The target is RedD from Stigmatella: MLKECNVLLVDSEDAELGATGTMLSGHFQLRLANSGETALGLLEKQSFDVLCTNLKLPRRNGLQLLRLASGFHPQIASVLIADNREYWECCAPQERQGTFSLLFKPFTPDELISTIWRAMAMVNLKRALANNSQSREKPRRLEQLPPTPSDLVTP

The starting binder is this nanobody, numbered sequentially along its chain: QVQLQESGGGLVQPGGSLRLSCAASGRPLSALVTGWFRQAPGKGREFVASIRWFDGRTDYTDSVKGRFTISRDNAKNTMYLQMNNLKPEDTATYYCARSRVGGWRIYEEDFDHWGQGTQVTVSS

Structure prediction before any mutation:
């Protein structure tokens, strides 16, 4: 793999954290945190491509953690792992919308990995659409000339 | 405040063995990784060994592989470093430490709680 994806995985149950981390081993660069507080500390010190958290956490649940992380890192991809019943019981309808990819237990390794890639794809798409809108605010001159070949530099 | 306390250091002849212990005082520590570091006089602190809580996976610096074994006893809230076939270059102050961060790689900066150290001297 020439490009590495940095994933922060959060779960307050150490056995579950280890099992989920094992599913992701070899696919991503993993950091593990066993509390929301530890996860927030890491987010302040390091950049991550994906925050993947269990919903059930002490004091501040996984949705609250994802909201805070998005404030620090607007480009972070967000994944929520949850028990189906707990998710529908603990979350207001507006909290269930929009800014994260959801994965219900139980899941396979392939389902988890696919969910992480989908979450990253959504962030990348949003970034591309925002850049396109900024380009369209520019004068009409851009539509008359093609970009030069040098704009397609590869390392 | 919880403190880590090392014990089991001492003077030993080359080829000998020692077993270091690291105990947490007070309530149990929440840790994903615990490990041992050492510092010889006039040198920087270096990684020796670590053990990951959830699966017991161990890691060792190359110079101690096959001679040192890290282990833990969760019931006693204690971890150990069994040091066999000791060499003069193993002479150092040994520190235990814990991290609440886990993952594929662990860095010295991830360890946020440290013991005060125990001396190991390997000499004739």
């Amino acid at each position: 793999m020439l490009k590495e994806c940095n994933v922060l995985l959060v779960d307050s149950e150490d056995a579950e954290l280890g099992a989920t981390g094992t599913m992701l081993s070899g696919h991503f660069q993993l950091r593990l945190a066993n509390s929301g507080e530890t996860a927030l500390g890491l987010l302040e010190k390091q950049s991550f491509d994906v925050l993947c958290t269990n919903l059930k956490l002490p004091r501040r649940n996984g949705l609250q953690l994802l909201r805070l992380a998005s404030g620090f890192h607007p480009q972070i991809a967000s994944v929520l792992i949850a028990d189906n019943r707990e998710y529908w019981e603990c979350c207001a309808p507006q909290e269930r919308q929009g800014t994260f990819s959801l994965l219900f237990k139980p899941f396979t390794p392939d389902e988890l990995i696919s969910t992480i890639w989908r979450a990253m794809a959504m962030v990348n798409l949003k970034r591309a659409l925002a850049n396109n809108s900024q380009s369209r605010e520019k004068p009409r001159r851009l539509e008359q000339l093609p970009p030069t070949p040098s704009d397609l530099v590869t390392p | 405040q919880v403190q880590l306390q090392e014990s089991g250091g001492g003077l030993v002849q080359p080829g000998g063995s020692l077993r270091l212990s690291c105990a947490a005082s007070g309530r149990p520590l929440s840790a994903l990784v615990t490990g041992w570091f050492r510092q010889a006089p006039g040198k920087g602190r270096e990684f020796v060994a670590s053990i990951r809580w959830f699966d017991g996976r161990t890691d060792y610096t190359d110079s101690v592989k096959g001679r040192f074994t890290i282990s833990r006893d969760n019931a006693k809230n204690t971890m150990y470093l069994q040091m066999n076939n000791l060499k003069p270059e193993d002479t150092a102050t040994y520190y235990c430490a814990r991290s609440r961060v886990g993952g594929w790689r662990i860095y010295e900066e991830d360890f946020d709680h440290w013991g005060q150290g125990t001396q190991v001297t390997v000499s004739s």

Every structure and outcome here is a computed prediction, not a measurement.

The first mutant changes the binder's L to N at position 32 and V to M at position 101. Its predicted recognition of the target is poorer than the starting design's. Binder L32, in CDR1, originally nestles against target L17, L32, A33 and N34, while V101, in CDR3, meets target L42. A polar asparagine may suit that largely greasy patch badly, but the mutant cannot be placed reliably, so its contacts are unknown.

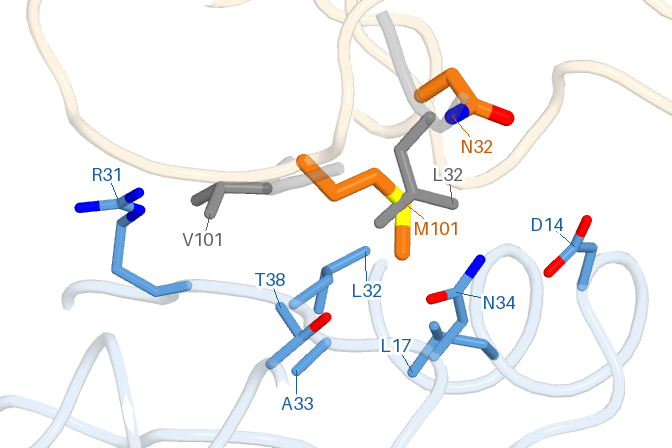
L to N at position 32 and V to M at position 101 near target L17, L32 and N34, with old side chains gray, new ones orange and target residues blue. Dashes in these pictures mark polar contacts in a single prediction; the text counts only contacts that most of the models share.

Once L to F at position 32 and R to E at position 100 are adopted, the nanobody is predicted to bind far more loosely. Binder R100 only grazes target L32, A33, N34 and T38, and the mutant has no dependable pose. The ring may crowd the leucine's site, though the charge reversal could also contribute.

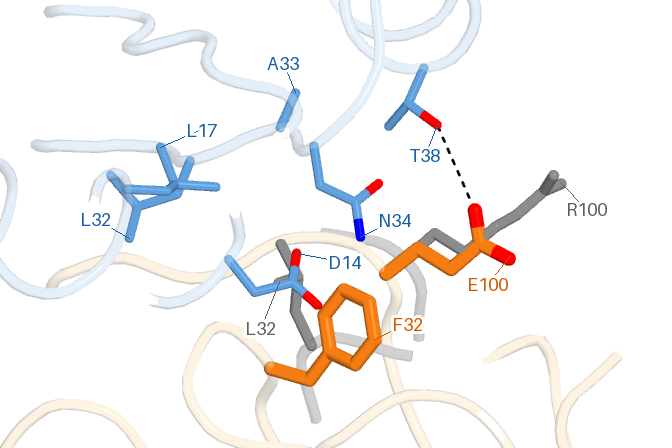
L to F at position 32 and R to E at position 100, beside target L17, N34 and T38.

Following V to P at position 33 and F to Y at position 111, the modelled complex is much less stable. Neither original residue steadily touches the target, so the contacts do not explain this.

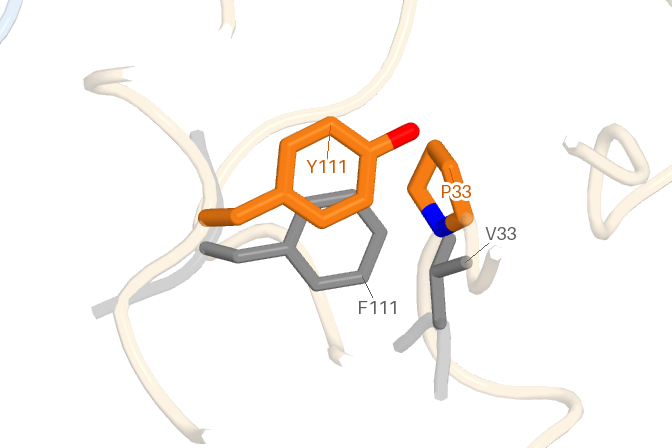
V to P at position 33 and F to Y at position 111, with no target residue close enough to draw.

Swapping L to M at position 32 and V to F at position 101 seems to hurt predicted binding badly. Both positions stay hydrophobic, yet no clear binding mode emerges. Perhaps the surfaces around target L17 and L42 need a particular shape as well as a greasy partner.

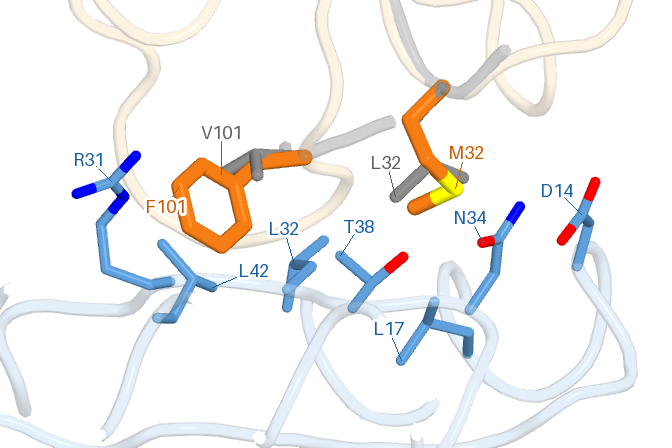
L to M at position 32 and V to F at position 101, laid onto the earlier pose near target L17, L32 and L42.

With L to S at position 32 and W to K at position 53, the modelled association deteriorates sharply. Binder W53, in CDR2, normally leans on target D14. Lysine could in principle pair with that acid, but no trustworthy pose shows it, and both swaps give up nonpolar surface.

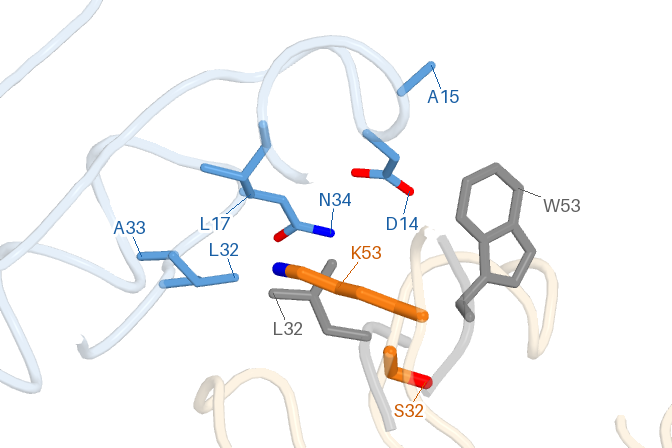
L to S at position 32 and W to K at position 53, overlaid on the earlier pose by target D14, L17 and L32.

Under G to A at position 103 and D to S at position 110, interaction with the target is expected to be strongly disfavoured. Binder G103 only brushes target L30, R31 and L32, whereas D110 forms a salt bridge with target R31. Losing that charge pair is a plausible cause, although the new geometry is uncertain.

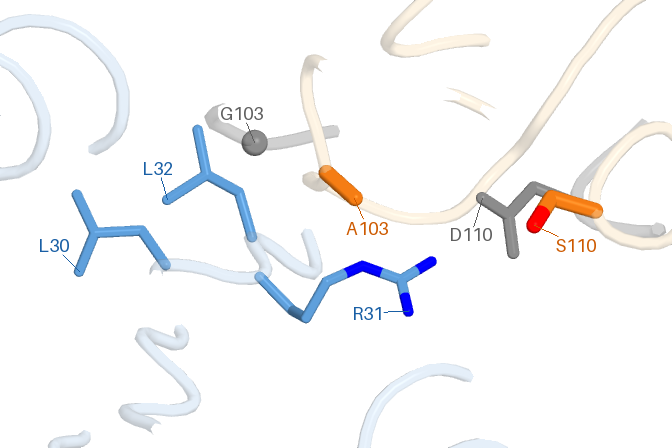
G to A at position 103 and D to S at position 110, set on the earlier pose beside target L30, R31 and L32.

In the mutant with F to L at position 54 and G to K at position 103, predicted recognition is far poorer, with no settled pose. Binder F54 rests its ring on target G18 and L32. Leucine may cover that surface less well, and lysine could bring a positive charge near target R31.

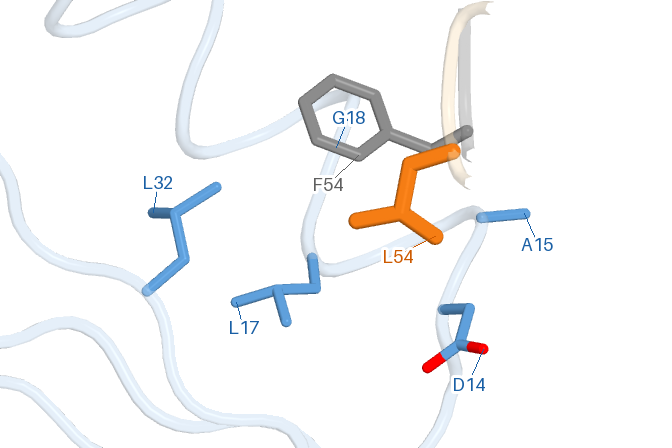
F to L at position 54, placed on the earlier pose near target L17, G18 and L32.

Once L to F at position 32 and G to I at position 102 are in place, computed binding is much looser. Binder G102 makes a backbone hydrogen bond with the backbone of target L32, in a strand. A branched side chain might obstruct so close an approach, but the pose is unresolved and the phenylalanine is also suspect.

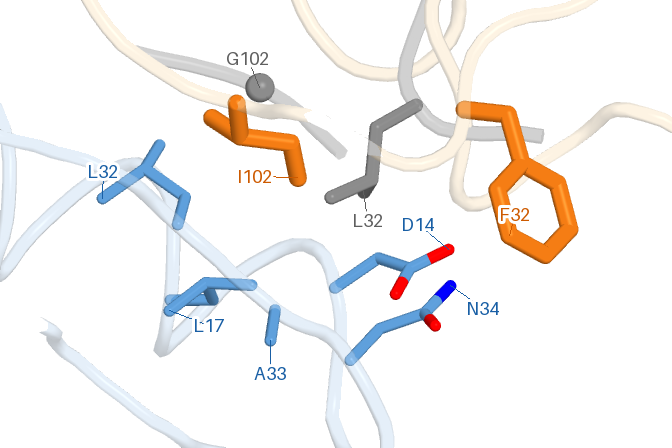
L to F at position 32 and G to I at position 102, laid onto the earlier pose by target L17, L32 and N34.

Following R to D at position 100 and G to S at position 103, the complex is predicted to be more stable. Where arginine made glancing contact, binder D100 sits against target N34 and hydrogen bonds to it, including backbone to backbone. Binder S103 skims target L30 and R31, and binder L32 gains contact with target D14. The short aspartate seems a good partner for an amide, though neither swap is tested alone. Both carry forward in the best design so far.

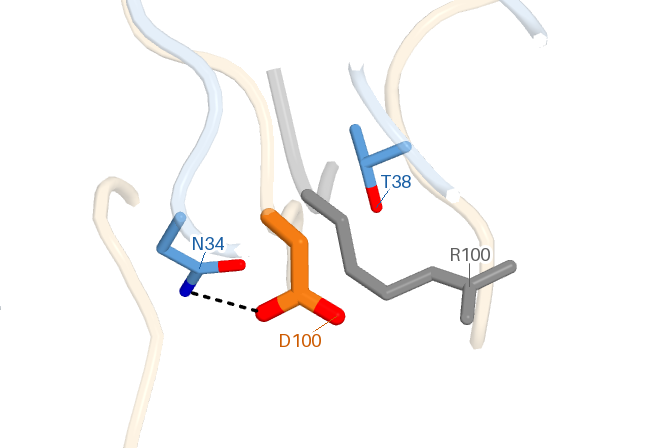
R to D at position 100, with target N34 and T38.

Changing V to L at position 101 and S to F at position 103 seems to hurt greatly in the prediction. Both swaps add bulk, one beside target L42 and the other beside target L30 and R31. Crowding is a reasonable guess, with no firm pose to confirm it.

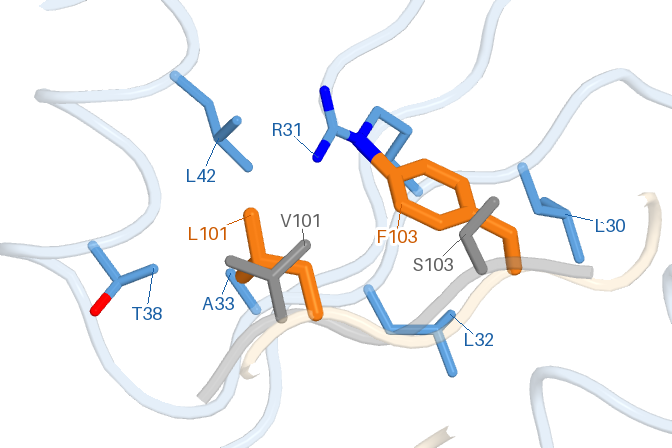
V to L at position 101 and S to F at position 103, near target L30, R31 and L42.

With S to D at position 30 and W to A at position 104, predicted association falls steeply and the pose becomes unreliable. In the best design so far, binder S30 lightly touches target D14, so aspartate might be repelled. Binder W104 lies against target G21, S25, L30 and L32 and hydrogen bonds to S25, but this pair of swaps cannot tell us whether those contacts matter.

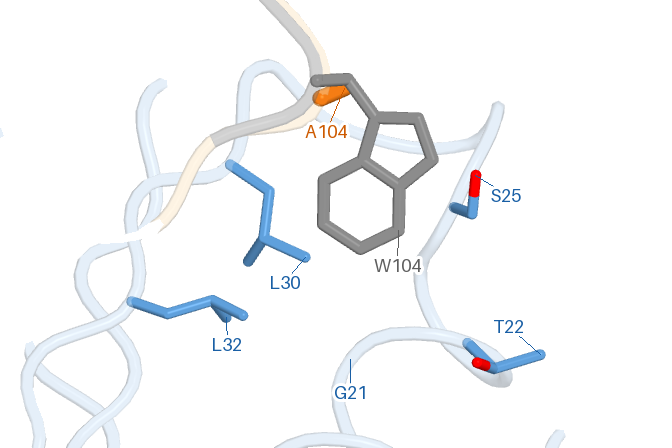
W to A at position 104, with target G21, S25, L30 and L32.

Under L to I at position 32 and F to L at position 54, the computed interaction is heavily disfavoured. Both original side chains touch target L32, and their replacements find no convincing arrangement. These modest swaps together suggest a patch that is sensitive to shape.

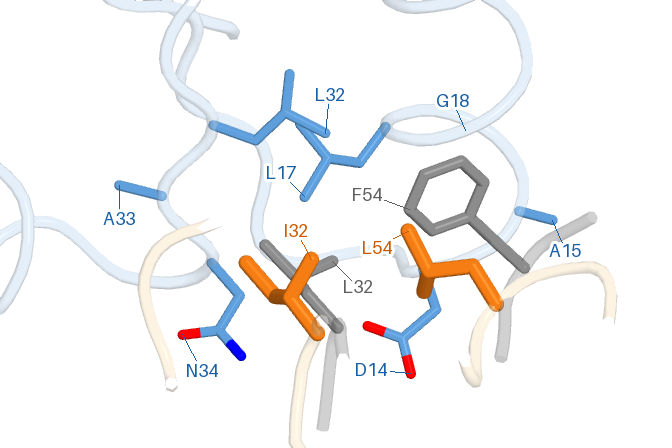
L to I at position 32 and F to L at position 54, around target L17, G18 and L32.

In the mutant carrying F to N at position 54 and W to T at position 104, modelled recognition is far poorer than in the best design so far. Two rings that touch target L32 give way to small polar groups, leaving no reliable pose. Uncovering target G18 and L32 at binder position 54 may be part of the cost.

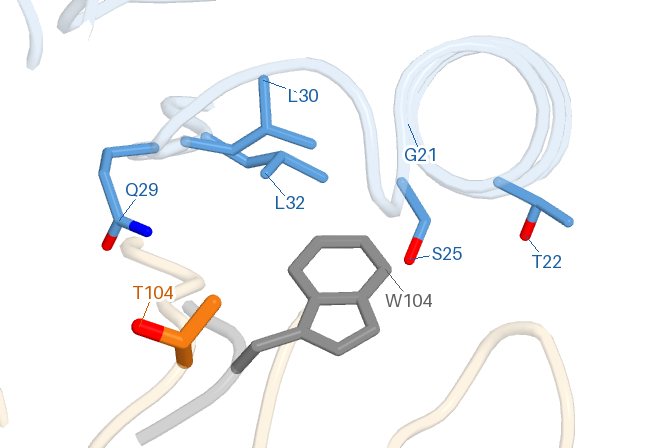
W to T at position 104, near target G21, S25 and L30.

Once S to F at position 30 and A to S at position 31 are introduced, the nanobody is expected to bind more loosely. Binder F30 only grazes target D14, as serine did. Binder S31 turns a faint contact with target N34 into a hydrogen bond and W53 picks up target A15, but binder L32 loses target D14. The new contacts apparently do not make up for the disturbance.

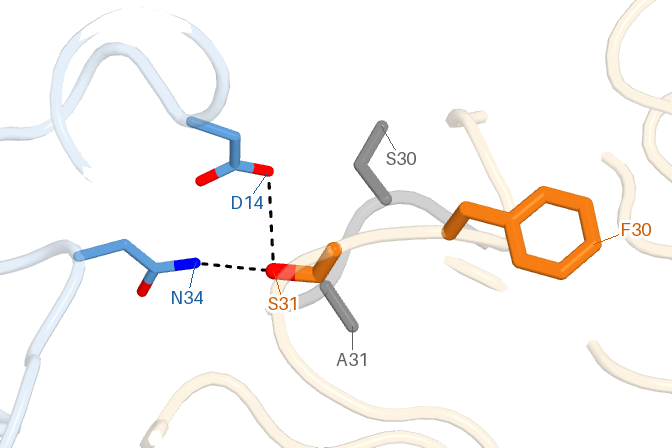
S to F at position 30 and A to S at position 31, beside target D14 and N34.

Following D to R at position 100 and Y to R at position 107, the modelled complex is less stable. Restoring binder R100 removes the hydrogen bonds to target N34, and binder L32 loses target D14. Where tyrosine just reached target R31, binder R107 presses against it, bringing like charges together. Either swap could explain the decline.

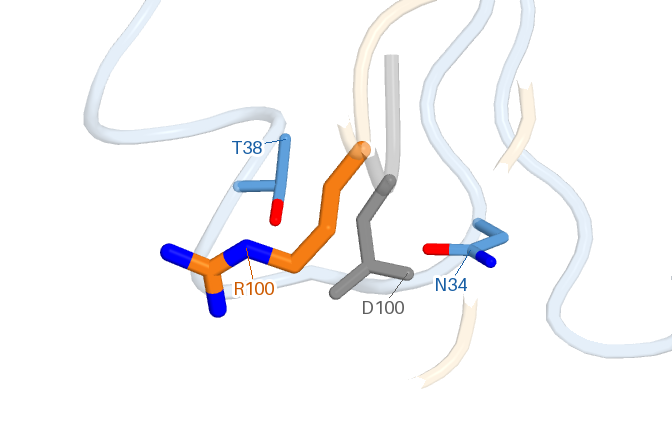
D to R at position 100, with target N34 and T38.

Swapping V to W at position 101 and G to F at position 102 seems to hurt predicted binding greatly. Binder V101 normally meets target L42, and G102 bonds to the backbone of target L32. Two large rings may leave CDR3 no room to approach the strand, though the mutant has no dependable pose to show this.

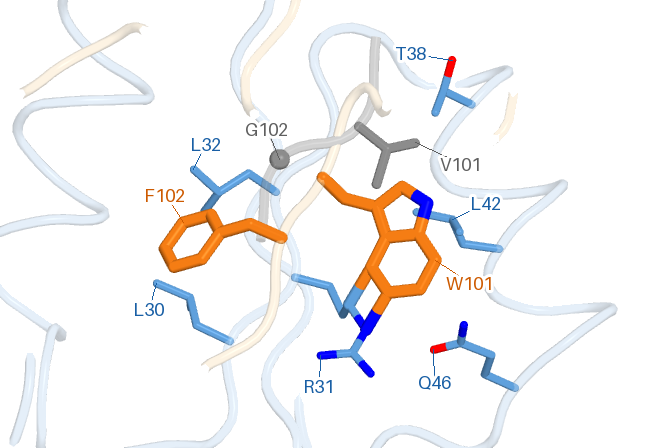
V to W at position 101 and G to F at position 102, near target L32, T38 and L42.

With G to A at position 102 and W to A at position 104, the modelled association improves greatly. Binder A102 keeps the backbone hydrogen bond to target L32 and adds close contact with that leucine. Binder A104 retains only a light touch on target L30, while binder S103 gains a hydrogen bond to target R31. Perhaps a methyl fills a small gap while removing the large ring lets CDR3 settle along the strand. Alanine at position 104 fared badly alongside aspartate at position 30, so the accompanying swap appears to matter. Both new alanines are kept.

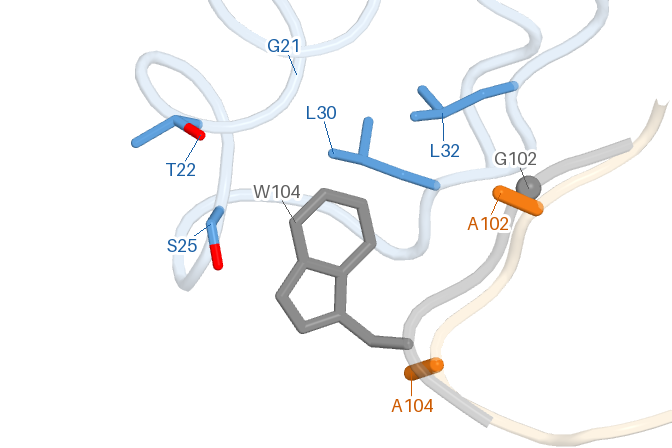
G to A at position 102 and W to A at position 104, with target G21, S25, L30 and L32.

Under Y to F at position 107 and D to S at position 110, interaction with the target is predicted to be strongly disfavoured. In the best design so far, binder Y107 rests against target R31 and binder D110 forms a salt bridge with it. The new contacts are unknown, but both mutants with serine at position 110 fare badly, which points to the lost charge pair without ruling out the missing hydroxyl.

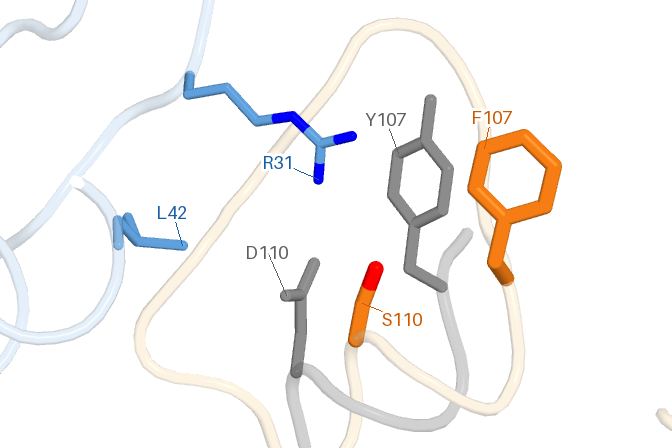
Y to F at position 107 and D to S at position 110, near target R31 and L42.

The best design overall carries R to D at position 100, G to A at position 102, G to S at position 103 and W to A at position 104. It has a confidently modelled interface and is predicted to bind far better than the starting nanobody.

Its sequence is: QVQLQESGGGLVQPGGSLRLSCAASGRPLSALVTGWFRQAPGKGREFVASIRWFDGRTDYTDSVKGRFTISRDNAKNTMYLQMNNLKPEDTATYYCARSDVASARIYEEDFDHWGQGTQVTVSS

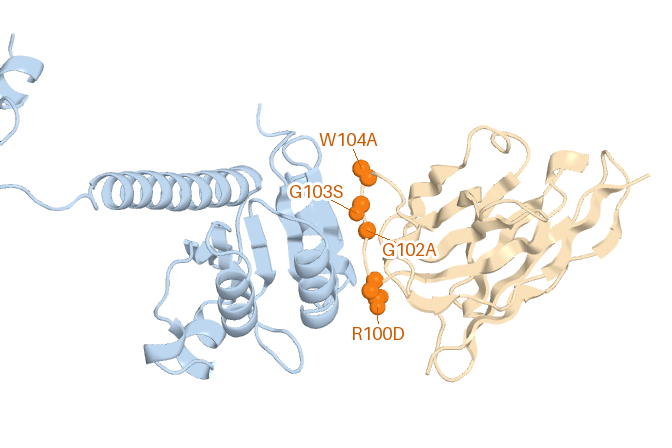
The whole final complex, with the target pale blue, the binder pale orange and the side chains that differ from the start as orange spheres.

The predictions favour a binder that lays a compact stretch of CDR3 along target L30 to N34. That means aspartate at binder position 100 to hydrogen bond with target N34, valine at 101 against target L42, and alanine at 102 to touch target L32 while bonding to its backbone. Alongside that alanine, position 104 can be small too. Target R31 is best met by three binder residues: a hydrogen-bonding serine at 103, a tyrosine ring at 107 and a negative charge at 110. For the greasy patch around target L17, G18 and L32, the models prefer leucine at binder position 32 and phenylalanine at 54.

The predictions argue against bulky side chains at binder positions 101 to 103, positive charge near target R31, losing the acid at 110, and replacing binder L32 or F54, even with other hydrophobic residues. Every swap comes in a pair, so these preferences for single positions remain inferences.